Target, Peptidase M19: MTHYRVNELGDIQTEAPVHGGLTDFGADVVRRCNSLGIVVDVAHGTYDLVKRAASVTTKPLVLSHTALATHPGARSRLITADHARAVAQTGGVIGVWPSSGTFRDLDGMAHGFKRMVDVVGIEHVGLGTDMYGFISPPVFRDYDQLPALGAALLSAGFSRKETDLLLGGNYRRVFEASMA

Starting minibinder: GLVGEHWFVNVPLLFNGDPVFTLFIPLYPTKITYDEKKEIVTLEAKKKKVVIDAKKRTVKVTGKKGESLEVSL

In silico complex, binder last:
């Protein structure tokens, strides 16, 4: 193992960019992850990082925790539509986070899902929690509000089938594709 | 199939407390061993093997064809 810092992979949203996004080494790491069935999560990466990762990956990416920015100068962790589309074009999934700083309540969060789906489509949106890392039915049984979130998604106009995709099915597809 | 016991090894590659990447390593282990003296956990699955070395603070993933990735925690 060579002794170098993790910042040699690329730029993150919360720091000044110094690499122009993903480095050549970062791209090599993405390619190796693709061959090993490792899912790469780019949640903190800058748009330029995500754009290059999307261009080199042969498997879907995940962007595990965020929401769409609603105005210029929104929180640095939020993303633009183009940022979301870069992930989606890989077959990837963007996780809408349950941040009370972003959404007032479950109804607001359900509309956050709807806005993301309007940008990238139903197959590319998921729930942004650490619980998505466990794949079994039910995928999110440690999230106490999951039944209430499901009801809020139905009330926002999602079908039962779409709600199932949002709450686990889309992540399952990504993990299966990566292990193939 | 995704029914049954799943293991994920979650490896955040941090910069100033924020991950540049997080690596999610899904597998269905068929054998799990712990060498208490060396402090090594080995997870073996059909398509990959994951070795977590607590003393070296490393995670190594090896694929079926011998390809590998090793990261420091």

All structures and binding outcomes here come from computation, not measurement.

## Step 1: P26F and G63I

Are the binder mutations P26F and G63I predicted to weaken or strengthen its grip?

Result: They weaken the predicted grip greatly and are dropped. Binder Pro26 originally rests against target Met179, and binder Gly63 grazes target Leu36. The variant cannot be placed reliably on the target. Added bulk at either site may be responsible.

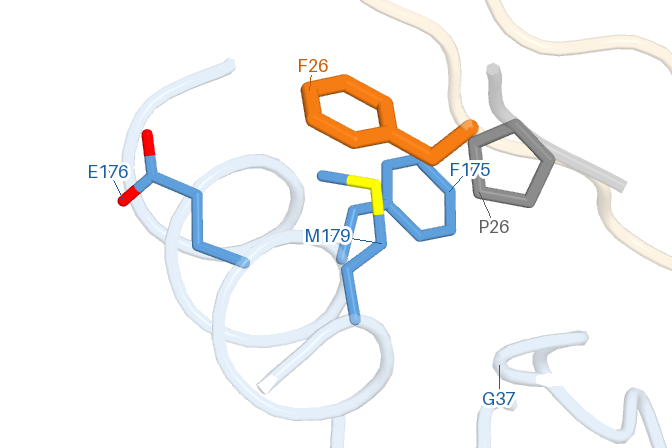
P26F with target Gly37, Phe175, Glu176 and Met179 in blue, the old side chain in gray and the new one in orange. Here and below, any dashes link polar atoms that lie close in one sampled model; only those that persist from model to model count as bonds in the text.

## Step 2: D18E

Is predicted binding tighter or looser after D18E?

Result: Tighter, and this variant becomes the parent sequence. Binder Asp18 touches target Ile12 and hydrogen-bonds to target Thr14. Glu18 keeps these contacts, lies against Thr14 and adds a hydrogen bond to target His44. Its extra methylene probably gives the carboxylate the necessary reach.

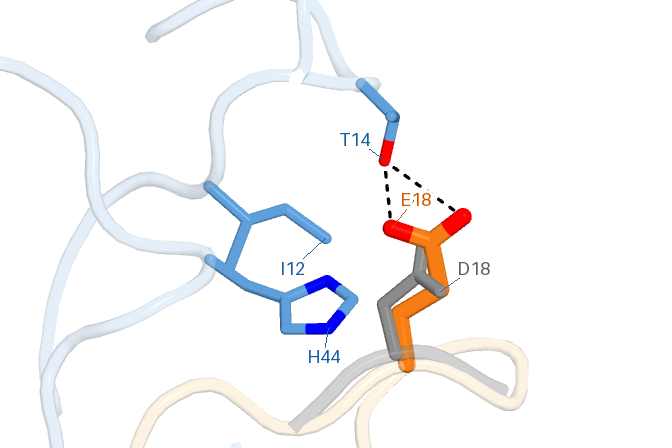
D18E with target Ile12, Thr14 and His44.

## Step 3: L23A

Is L23A expected to harm binding?

Result: Yes, severely, so Leu23 stays. This binder leucine sits against target Cys33 and Ile38, and with alanine no dependable complex emerges. A methyl group is probably too small to fill that hydrophobic space.

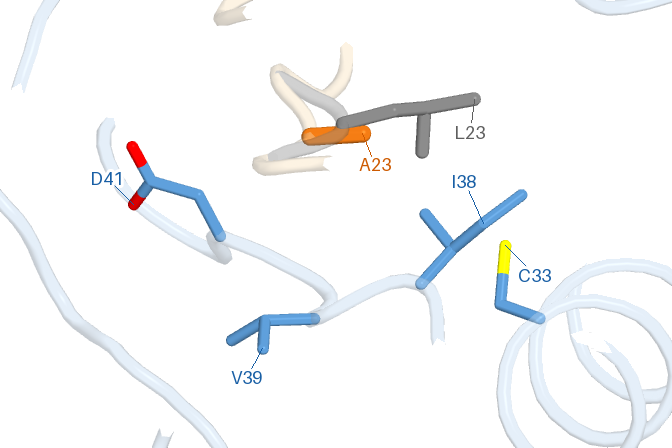
L23A with target Cys33, Ile38, Val39 and Asp41.

## Step 4: L23I

Is L23I a predicted upgrade?

Result: No, a downgrade, and the parent sequence stands. Binder Ile23 still meets target Ile38 but loses target Cys33, while binder Glu18 loses its hold on target Thr14. Isoleucine matches leucine in size but branches nearer the backbone, suggesting that shape matters here as well as bulk.

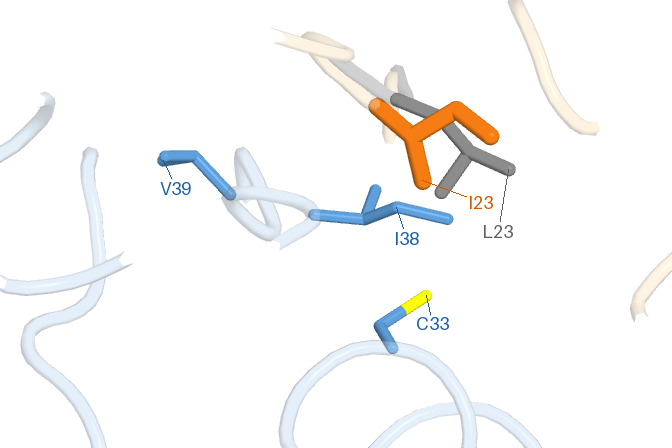
L23I with target Cys33, Ile38 and Val39.

## Step 5: L69E

Does L69E retain, exceed or fall short of the parent sequence's predicted binding?

Result: It falls far short and is discarded. Binder Leu69 touches target Thr2 in the parent sequence, whereas the variant has no credible bound position. A charge may be poorly tolerated here, though that contact alone hardly explains so large a loss.

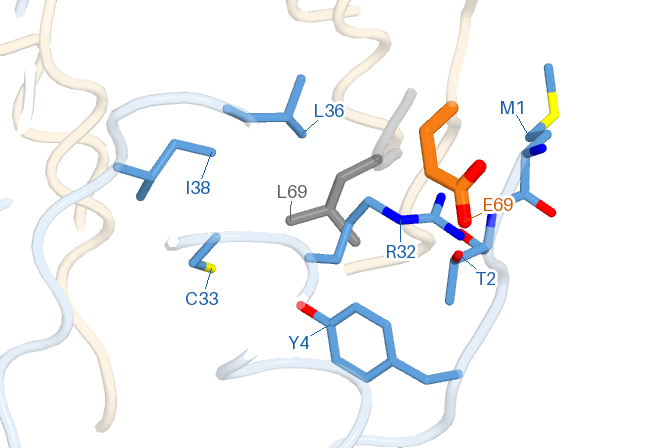
L69E laid onto the parent sequence's pose, with target residues including Thr2, Tyr4, Arg32 and Leu36.

## Step 6: E18K and P19L

In the model, do E18K and P19L tighten or loosen the complex?

Result: They loosen the modelled complex, and neither is kept. Binder Lys18 still touches target Ile12 but trades hydrogen bonds with target Thr14 and His44 for a salt bridge to target Glu15. Binder Leu19 contacts His44, as proline does. The salt bridge may not repay the lost bonds, but the mutations' effects cannot be separated.

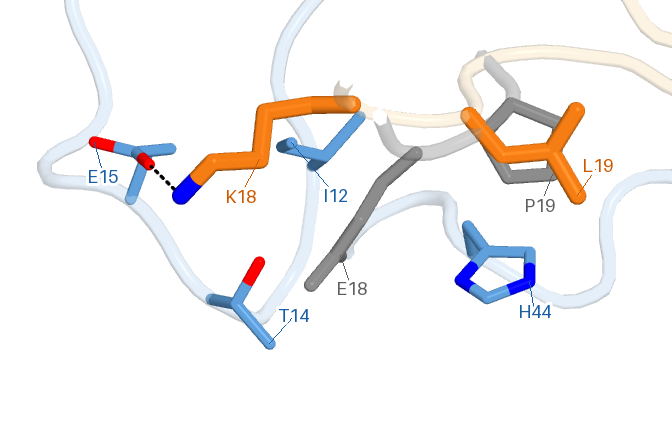
E18K and P19L with target Ile12, Thr14, Glu15 and His44.

## Step 7: E18K and V20D

Do E18K and V20D weaken or strengthen the computed grip?

Result: They weaken it greatly, and the parent sequence stays. Binder Val20 nestles among target Val6, Leu9, Gly10 and Ile12, and binder Glu18 bonds to target Thr14 and His44. The variant has no trustworthy placement. Since Lys18 still allows a complex in step 6, suspicion falls on putting aspartate into a nonpolar patch, although V20D is not tested alone.

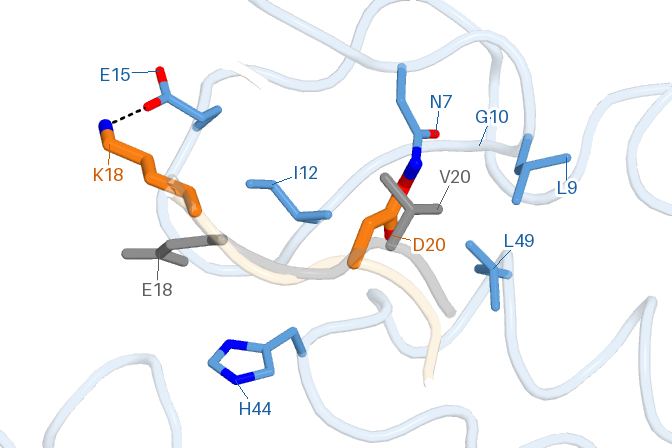
V20D and E18K with target residues including Leu9, Gly10, Ile12, Glu15 and His44.

## Step 8: T22K and F24M

Is modelled binding tighter or looser after T22K and F24M?

Result: Neither, really, so the pair is not adopted. Binder positions 22 and 24 keep their backbone hydrogen bonds to target Asp41 and Val39. Lys22 adds salt bridges to target Asp41 and Asp130, a hydrogen bond to target Ser64 and contact with target Tyr132. Met24 loses phenylalanine's contacts with Asp41 and Ser64. Gains and losses may cancel, or both may matter little.

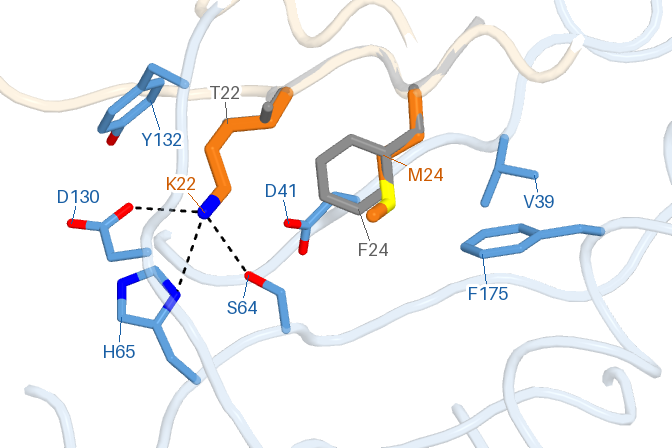
F24M and T22K with target residues including Val39, Asp41, Ser64, Asp130 and Phe175.

## Step 9: P26F and L69G

Are P26F and L69G expected to harm binding?

Result: Yes, severely, and both are dropped. Binder Pro26 and Leu69 touch target Met179 and Thr2, respectively, and without them the model finds no convincing complex. Both positions also figure in earlier large losses, so either crowding from phenylalanine or removal of the leucine side chain could be the cause.

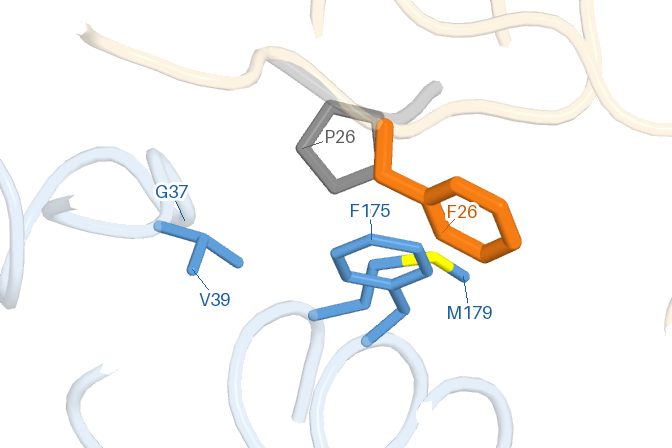
P26F with target Gly37, Val39, Phe175 and Met179.

## Step 10: H6P

Is H6P an upgrade in the model?

Result: Yes, an upgrade, and it joins the parent sequence. Binder His6 lies against target Pro138, while Pro6 makes no lasting target contact. Elsewhere, binder Glu18 settles against target His44. The contacts do not clearly explain the gain, but proline may stiffen this binder loop.

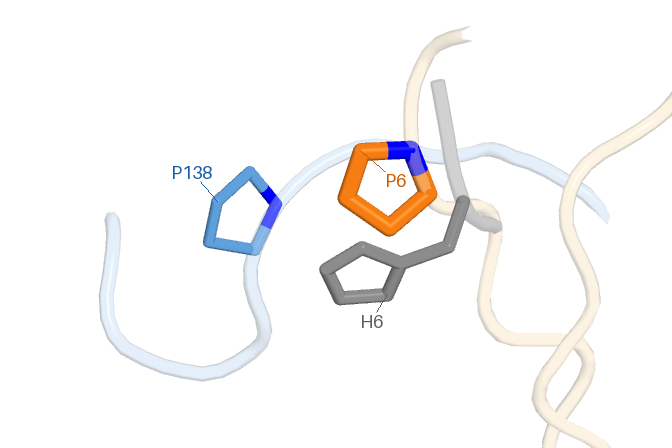
H6P with target Pro138.

## Step 11: V71R and L73F

With V71R and L73F, does the binder retain, exceed or fall short of the parent sequence's computed binding?

Result: It falls far short, so neither carries forward. Binder Val71 and Leu73 lean on target Tyr4 and Phe134, respectively. Arg71 only brushes target Phe25, Phe73 finds no consistent partner, and binder Leu13 and Val20 lose target Val6. Lost hydrophobic contact is a plausible cause, with neither mutation singled out.

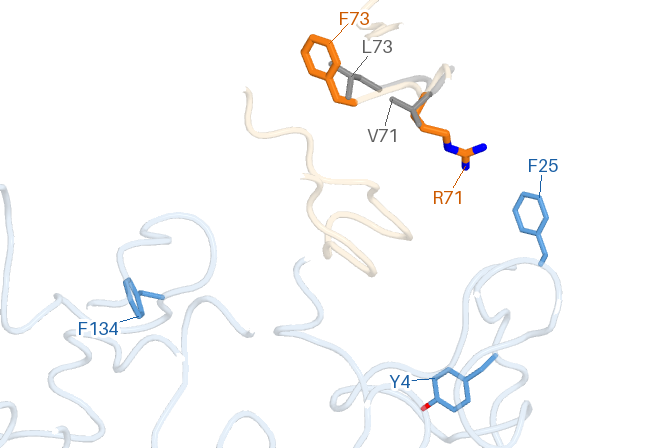
V71R and L73F with target Tyr4, Phe25 and Phe134.

## Step 12: F21D

Does F21D tighten or loosen the modelled complex?

Result: It loosens it drastically, and Phe21 stays. This binder ring is surrounded by target Leu9, Leu22, Val29, Val30, Val40 and Val42. With aspartate, no reliable bound structure is predicted, probably because the mutation leaves a hydrophobic pocket underfilled and puts a charge into it.

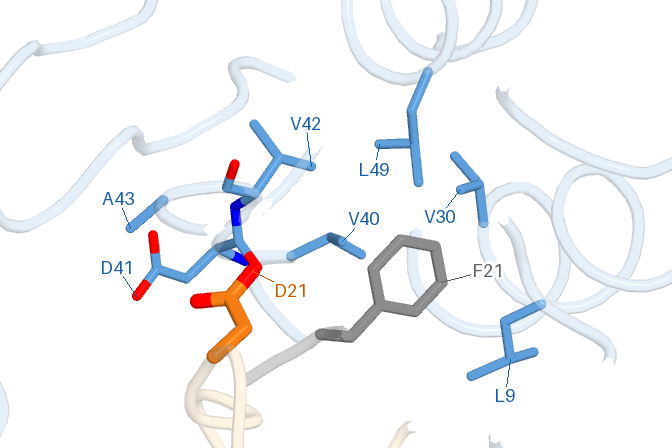
F21D laid onto the parent sequence's pose, with target residues including Leu9, Val30, Val40 and Val42.

## Step 13: E67D

Does E67D weaken or strengthen the predicted grip?

Result: Neither, it is essentially unchanged, and the parent sequence keeps Glu67. That binder residue lies against target Leu36, whereas the shorter Asp67 hydrogen-bonds to target Ser35. The exchange appears roughly even.

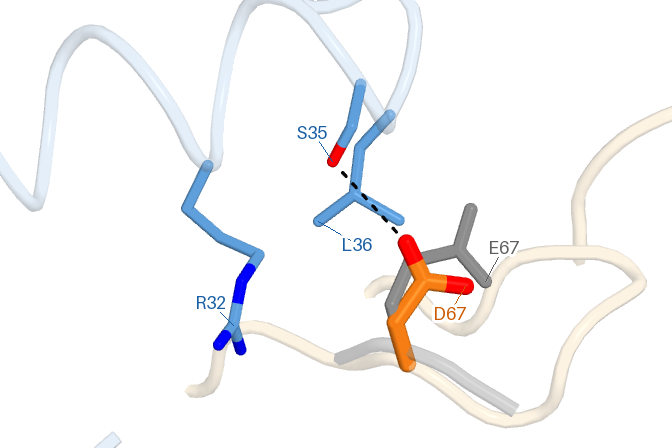
E67D with target Arg32, Ser35 and Leu36.

## Step 14: F24I

Is tighter or looser binding expected after F24I?

Result: Tighter, and the mutation is kept. Binder Ile24 preserves the backbone bond to target Val39 and contacts with target Val39, Asp41 and Phe175, while exchanging target Ser64 for Met131. Binder Glu5, Asn10 and Leu43 gain contacts with target Pro138, Met131 and Ile135, respectively. A compact, strand-favoring side chain may let the surrounding surfaces fit more closely.

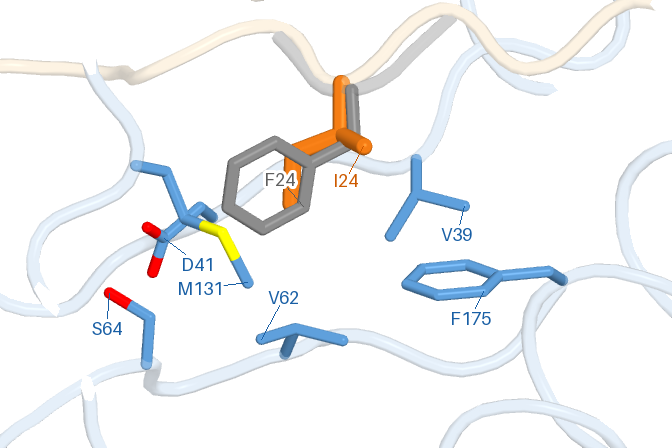
F24I with target Val39, Asp41, Val62, Ser64, Met131 and Phe175.

## Step 15: L2W and L73Y

Are L2W and L73Y predicted to harm binding?

Result: No, they are predicted to help, and both are kept. Neither Leu2 nor Trp2 of the binder holds a stable target contact here. Binder Tyr73 meets target Phe134, as leucine does, and binder Pro6 now reaches target Met179. Pairing aromatic rings may help, but the contacts leave the cause unclear and neither mutation is tested alone.

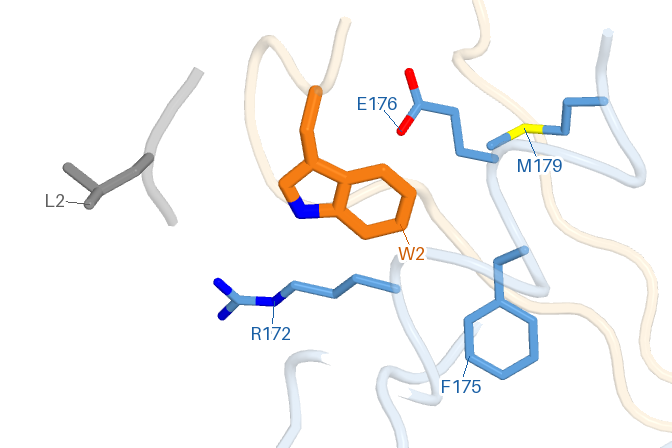
L2W, with the old binder laid onto the new pose, beside target Arg172, Phe175, Glu176 and Met179.

## What does this target want from a binder?

The best design carries L2W, H6P, D18E, F24I and L73Y, and is predicted to bind far better than the start.

Its sequence: GWVGEPWFVNVPLLFNGEPVFTLIIPLYPTKITYDEKKEIVTLEAKKKKVVIDAKKRTVKVTGKKGESLEVSY

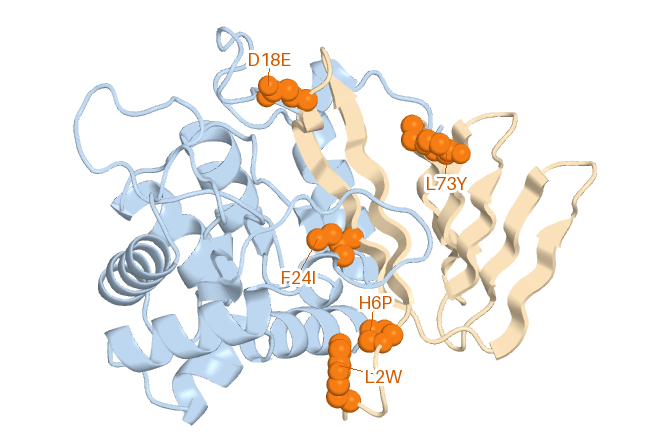
The whole final complex, with the target pale blue, the binder pale orange and side chains that differ from the start as orange spheres.

The predictions favor a binder strand whose positions 22 and 24 pair with the backbone of target Asp41 and Val39. Hydrophobic side chains along it appear to carry the interface: Val20 against target Leu9 and Ile12, Phe21 in the leucine- and valine-lined pocket, Leu23 against target Ile38, and Ile24 beside target Met131 and Phe175. At binder position 18, they favor glutamate, which reaches target His44.

Elsewhere in the binder, they favor proline at 6 and leucine at 69, and accept either acidic residue at 67. Support for Trp2, Val20, Pro26, Gly63, Val71 and Tyr73 comes from paired mutations, so their individual roles are less certain. The predictions disfavor negative charge at 21 or 69, and probably at 20, as well as shrinking or rebranching Leu23. Extra salt bridges are no guarantee of better predicted binding.